Side-chain changes in a minibinder against L-fucose mutarotase

The target is L-fucose mutarotase from Protostomia: MGRLKGIPDALSPDILHLLAVTGHGDQIVLADMNFPTHSLCMGEGRPKEYRADGVSISTLLPAILQLMPLDWYHKWQMAVMEMTPEDQKKSGSNLAPVVEIYRDVANKCEGVTDKSVIIQPIERFAFYEYCKSTFAIIQTGDTTPYANVILTRGVC

The starting design is a 67-residue minibinder: PEELLRRFRRALREYREIPRDDLSPRDEERKYALAREIISVYHQFEYEYPDDDRIDELEDEFFDFLQ

Computed backbone of the complex, before any changes:
Amino acid sequence: MGRLKGIPDALSPDILHLLAVTGHGDQIVLADMNFPTHSLCMGEGRPKEYRADGVSISTLLPAILQLMPLDWYHKWQMAVMEMTPEDQKKSGSNLAPVVEIYRDVANKCEGVTDKSVIIQPIERFAFYEYCKSTFAIIQTGDTTPYANVILTRGVC
Amino acid sequence: PEELLRRFRRALREYREIPRDDLSPRDEERKYALAREIISVYHQFEYEYPDDDRIDELEDEFFDFLQ
């Protein structure tokens, strides 16, 4: 794809098309390398499968949120996989450290200072099953543990 | 709509009864199945009965399940 003014280089033509066809309330998953994206996308009523091989979620997320608004009418703007109980004991938190990076990026892209995006933790069993009902899953090359994130598309 | 609500609340109660850690393979399989049922029934109710007076309560229960 030729380079475009105002469009981040991380956004392939397929991802740009995805962002353009989603509407208010549609949900998109950014999946790490270990996520079973293809299996979850197989079959009728399943999410559309997209690829961003070799791109991290920390690179892709700000690129997407530069163009796609988050949904402030929904109970949460983003959702993430909760760490296992064992990892929670080790860290003292139910959420992986990368989640605070997502919060900072999303708040900046949404231009908010008086409020913050709500990031919903979801237990891993429910997380996998929930993702089956989303609009699309973008498989990335991110190797960060617990990096998967669900975005709820809002309105401009 | 009464059948969907009954299934939802039973599945939710059963999901909550399974421990959060030290799970047997059988308990893990049950959690996946219950989560699938909870999510499926919630979306079915929302699709078939969007105007039912109980939709807001069901939504609150659903998001509490996700936590």

No experimental measurements stand behind the structures or binding outcomes described here; all are computed predictions.

Is R36I likely to make the starting binder stickier toward the target?

Prediction: No, likely far less sticky. In helix 2 of the binder, R36 lies against target E129 and forms a salt bridge with it, although it also sits near the like charge of target K132. With isoleucine there, the binder cannot be reliably placed on the target. A short, uncharged side chain cannot keep the bridge, which probably matters more than any relief from repulsion.

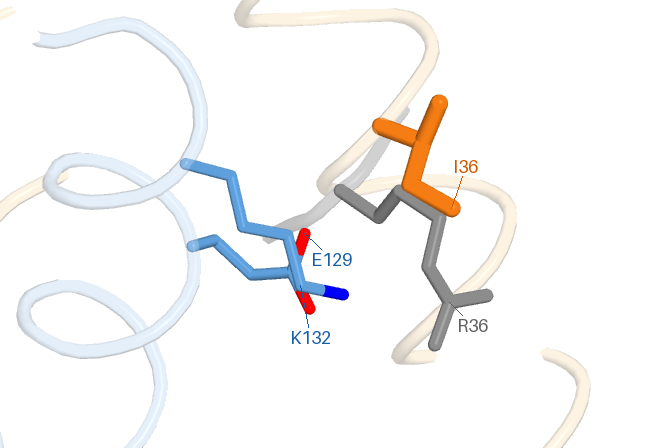
Binder change R36I beside target E129 and K132, with the old side chain in gray, the new one in orange and target residues in blue. Only one of the repeated predictions is pictured each time, with dashes for its possible hydrogen bonds; the discussion ignores those that don't recur across predictions.

Hypothetically, would L66V make the starting binder worse at binding the target or better?

Prediction: Worse. Binder L66, in helix 3, nestles against target I122 and Y130, whereas the shorter valine meets target P121. Binder F62 also loses target Y130, and binder F63 loses target H74 and K75. New hydrogen bonds, from binder H43 to target S133 and binder E59 to target H74, apparently do not repay the lost packing.

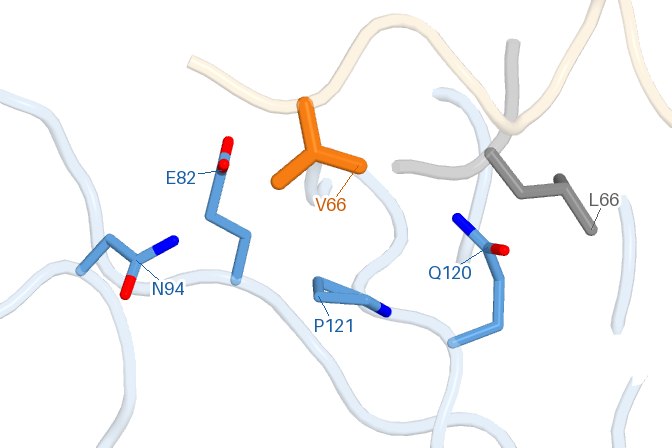
L66V, with the old binder laid onto the new pose, near target E82, N94, Q120 and P121.

How does the F63Y mutant bind the target compared with the starting design?

Prediction: It is expected to bind about as well. Binder F63, in helix 3, rests against target H74, K75 and W76. Tyrosine keeps the ring and those contacts, and adds a hydrogen bond to H74, while binder A35 loses touch with target A126. The hydroxyl seems to bring no net benefit, and the change is not kept.

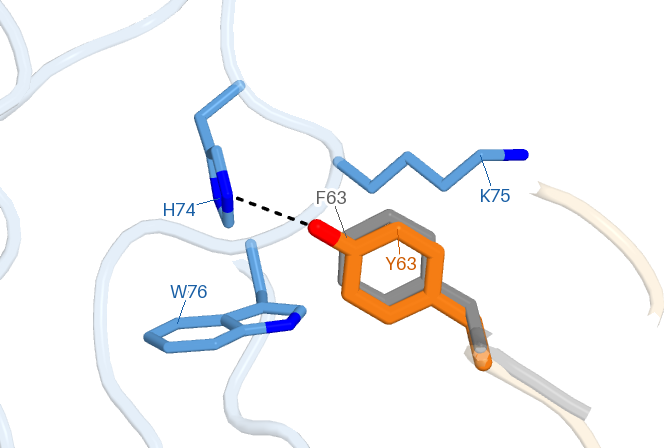
F63Y beside target H74, K75 and W76.

Should I expect Y32R to leave binding to the target intact, or change it?

Prediction: Change it, much for the worse. The ring of binder Y32, in helix 2, sits against target F125 and Y128, and the arginine mutant has no dependable modelled arrangement on the target. A flexible, charged side chain is probably a poor substitute for a ring on this aromatic patch.

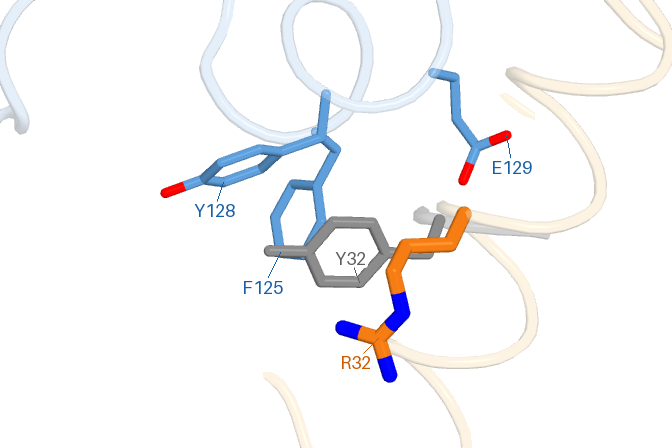
Y32R beside target F125, Y128 and E129.

Gain, loss or no change from Y15R together with R36I?

Prediction: A large loss relative to the starting design. Binder Y15, in helix 1, donates a hydrogen bond to target E123, while binder R36 pairs with target E129. The mutant's position is too uncertain for new contacts to be read. R36I alone already has this effect, so the result says little about arginine at position 15.

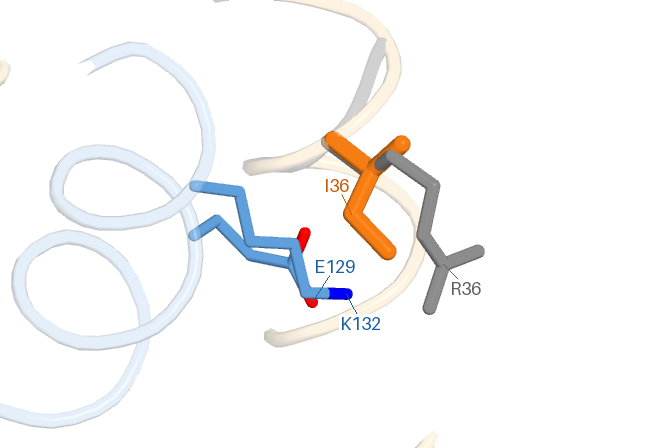
R36I, with the mutant laid onto the earlier design's pose, near target E129 and K132.

Is binding impaired by R20N combined with H43G?

Prediction: Yes, severely. Binder loop residue R20 forms a salt bridge with target E82; asparagine instead touches target E123 and makes a backbone hydrogen bond with target R124. Binder H43 only grazes target S133, and glycine makes no lasting contact. Binder K31 also loses its bridge to target E123, and binder A35 leaves target A126. Lost charge pairing or a glycine loosening helix 2 could be responsible, but the two cannot be separated.

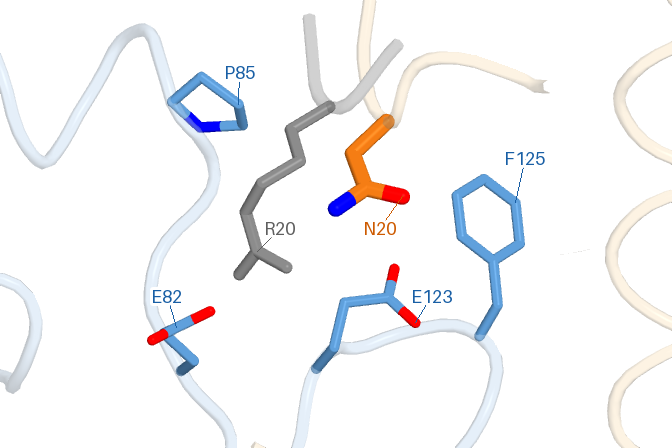
R20N beside target E82, P85, E123 and F125.

Is Y32A likely to make the starting binder stickier toward the target?

Prediction: No, likely far less sticky. Alanine removes the ring that meets target F125 and Y128, and no convincing bound arrangement emerges. Since both a small neutral residue and a long charged one fare badly here, the likely common cause is the missing tyrosine.

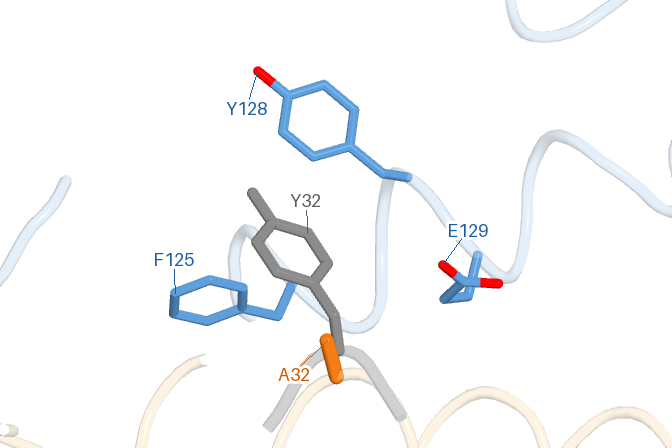
Y32A beside target F125, Y128 and E129.

Hypothetically, would Q67S make the starting binder worse at binding the target or better?

Prediction: Better. Q67, the binder's last residue, only brushes target E82, Q120 and P121, and the smaller serine stays in similarly faint contact with Q120 and P121. These contacts do not explain the gain. Q67S is carried forward in the best design so far.

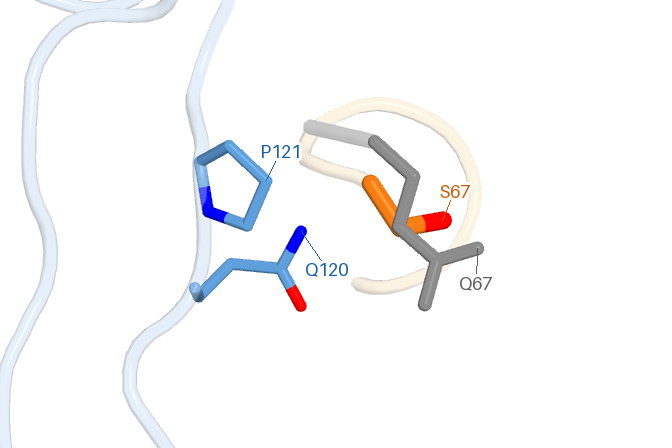
Q67S beside target Q120 and P121.

How does the mutant with D21E and Y32S bind compared with the best design so far?

Prediction: It is expected to bind far more weakly. At binder loop position 21, either acid touches target P85 and pairs with target K89. Serine at 32, however, only skims target F125 and E129, where tyrosine lies against F125 and Y128. Binder R20, E28 and A35 lose their respective contacts with target E123, R124 and A126, although binder L66 gains a backbone hydrogen bond with target E123. Given the earlier changes at 32, the missing ring is the likelier cause.

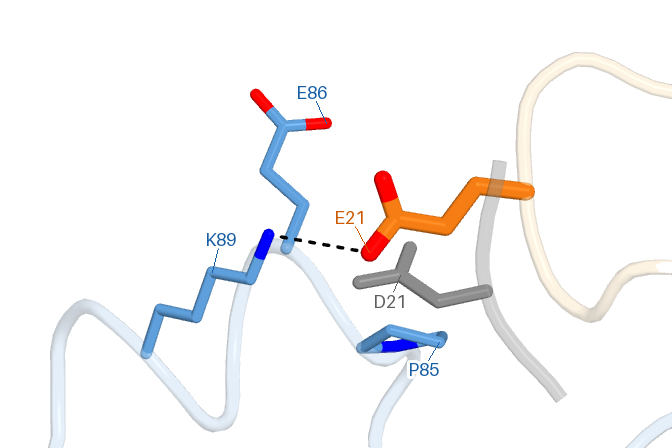
D21E beside target P85, E86 and K89.

Should I expect Y15F with D21E to leave binding intact, or change it?

Prediction: Change it, much for the worse. Phenylalanine lacks the hydroxyl that bonds binder Y15 to target E123, and it hardly reaches that residue. Binder E21 still meets target P85 and K89. Again binder R20 and E28 lose their bridges to target E123 and R124, binder A35 leaves target A126, and binder L66 gains its backbone bond. The hydroxyl is a plausible cause, though this pair does not isolate it.

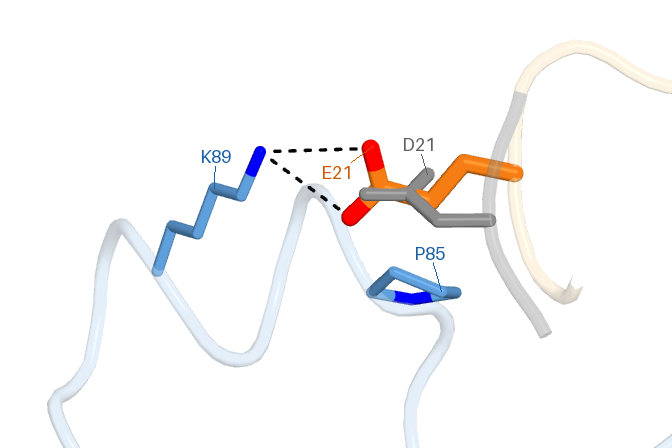
D21E beside target P85 and K89.

Gain, loss or no change from L12A together with F63L?

Prediction: A gain over the best design so far. Binder position 12, in helix 1, has no lasting target contact before or after. Leucine at 63 keeps target K75 but gives up H74 and W76. Binder Y15 now also leans against target E123, and binder L66 trades its contact with target Y130 for a backbone-to-backbone hydrogen bond with E123. The smaller side chains may let the binder settle differently, but neither earns the credit alone. Both are carried forward with Q67S.

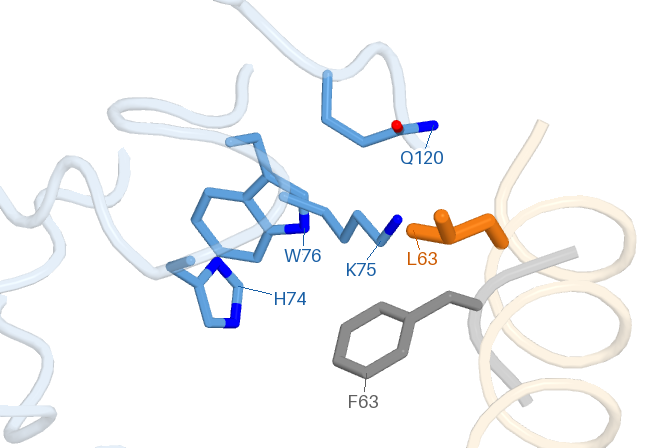
F63L beside target H74, K75, W76 and Q120.

Is binding of the best design so far impaired by Y15F alone?

Prediction: Yes, impaired. The binder's ring still rests against target E123, but its hydrogen bond is gone, as is the bridge from binder E28 to target R124. With the change isolated, the result suggests that this acidic target residue favors a hydroxyl partner over a bare ring.

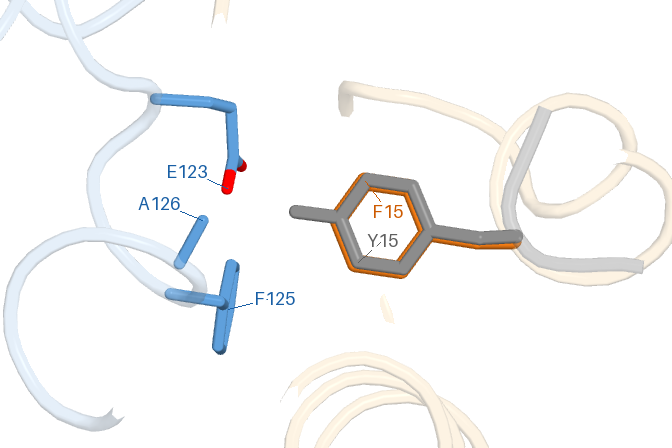
Y15F beside target E123, F125 and A126.

Is Y32S alone likely to make the best design so far stickier?

Prediction: No, likely less sticky. Here binder Y32 spans target F125, Y128 and E129, while serine scarcely reaches F125 and E129. Binder Y15 also loses its packing against target E123, and binder E28 its bridge to target R124. Serine offers a hydroxyl, but apparently cannot replace the broad surface of the ring.

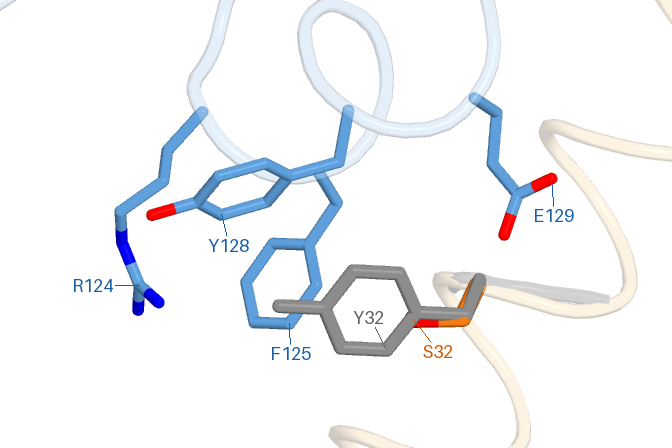
Y32S beside target R124, F125, Y128 and E129.

Hypothetically, would Y32S with Q44A make the best design so far worse at binding or better?

Prediction: Worse. Serine again leaves only glancing contact with target F125 and E129, with the same losses at binder Y15 and E28. Binder position 44, in helix 2, does not steadily engage the target as glutamine or alanine. The outcome resembles that of Y32S alone, so Q44A appears to contribute little.

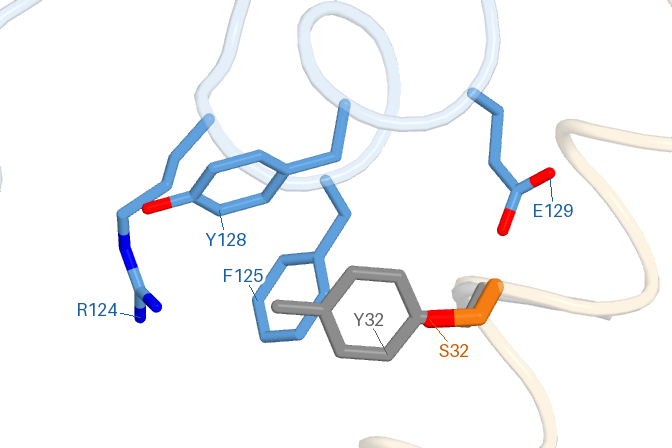
Y32S with target R124, F125, Y128 and E129 nearby.

How does the mutant with E28W and I39F bind compared with the best design so far?

Prediction: It is expected to bind far more weakly. In helix 2, binder E28 pairs with target R124 and touches F125, while binder I39 fits against target E129 and Y130. The mutant has no trustworthy placement on the target. The bulky rings may crowd this face of the helix, and tryptophan also removes a charge, but neither change can be singled out.

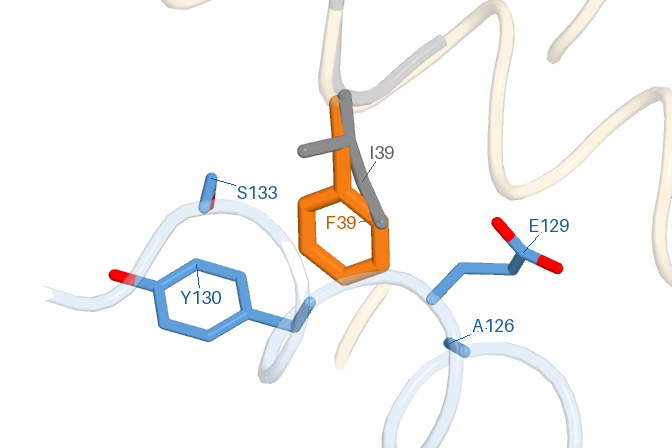
I39F, with the mutant laid onto the earlier design's pose, near target A126, E129, Y130 and S133.

Should I expect E17A with D21E to leave binding intact, or change it?

Prediction: Leave it essentially intact. Binder position 17, in helix 1, has no persistent target contact either way, and binder E21 meets target P85 and K89 as aspartate does. The bridge from binder E28 to target R124 disappears, suggesting that its loss alone does not explain the earlier setbacks. Neither change is kept.

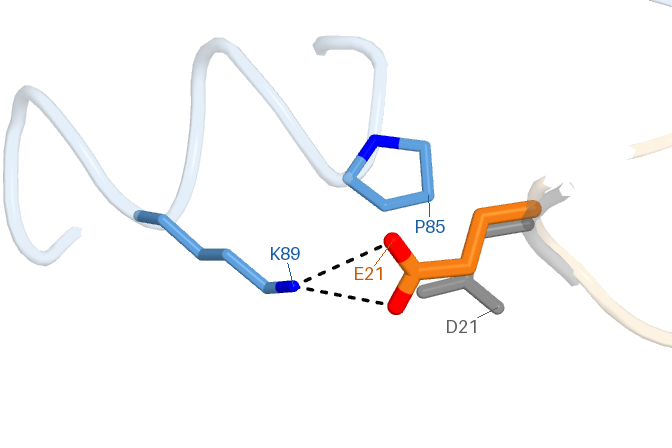
D21E with target P85 and K89 nearby.

Gain, loss or no change from P1A together with D21E?

Prediction: No appreciable change. The binder's first residue makes no sustained contact as proline or alanine, and the longer acid at 21 preserves the contact with target P85 and the bridge to target K89. D21E thus seems tolerated, which points to Y32S and Y15F as the costly members of its earlier pairs. The best design so far stays as it is.

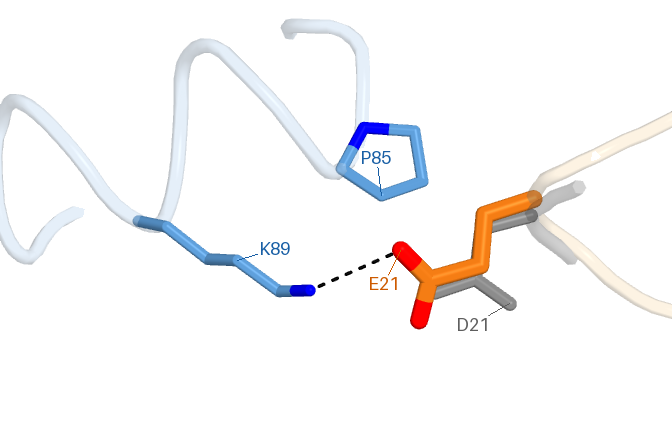
D21E alongside target P85 and K89.

The best design overall carries L12A, F63L and Q67S, and is predicted to bind far better than the start, with a confidently modelled interface: PEELLRRFRRAAREYREIPRDDLSPRDEERKYALAREIISVYHQFEYEYPDDDRIDELEDEFLDFLS

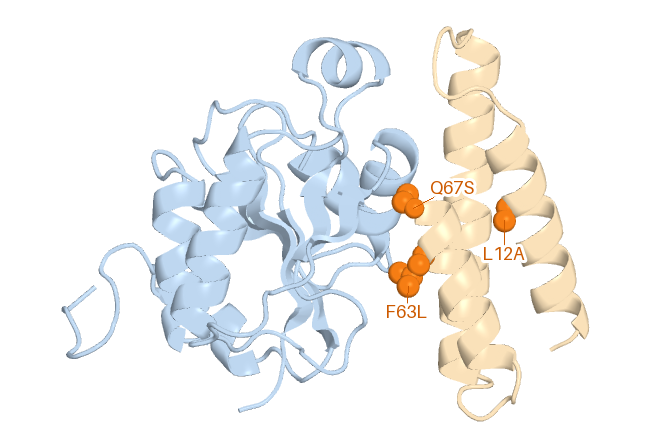
The final complex, with the target in pale blue, the binder in pale orange and side chains that differ from the start as orange spheres.

The predictions favor a binder whose helix 2 lies along the target helix bearing F125, Y128, E129 and Y130. On the binder, that means tyrosine at 32 for the aromatic patch and arginine at 36 for target E129, with compact nonpolar A35 and I39 alongside. Binder position 15 favors tyrosine, whose hydroxyl reaches target E123, and position 66 favors leucine, which reaches target I122.

Around these, binder R20, D21, E28 and K31 pair with target E82, K89, R124 and E123 respectively, and either acid serves at 21. Binder L23, F62 and F65 add nonpolar contact with target F125, Y130 and A126, though no mutant tests them. Binder position 63 need not be aromatic, at least with alanine at 12, and serine is favored over glutamine at 67.

The predictions argue against removing the binder's ring at 32 or hydroxyl at 15, replacing R36 with isoleucine, or shortening L66 to valine. They also disfavor R20N with H43G and the bulky combination of E28W with I39F, each tested only as a pair.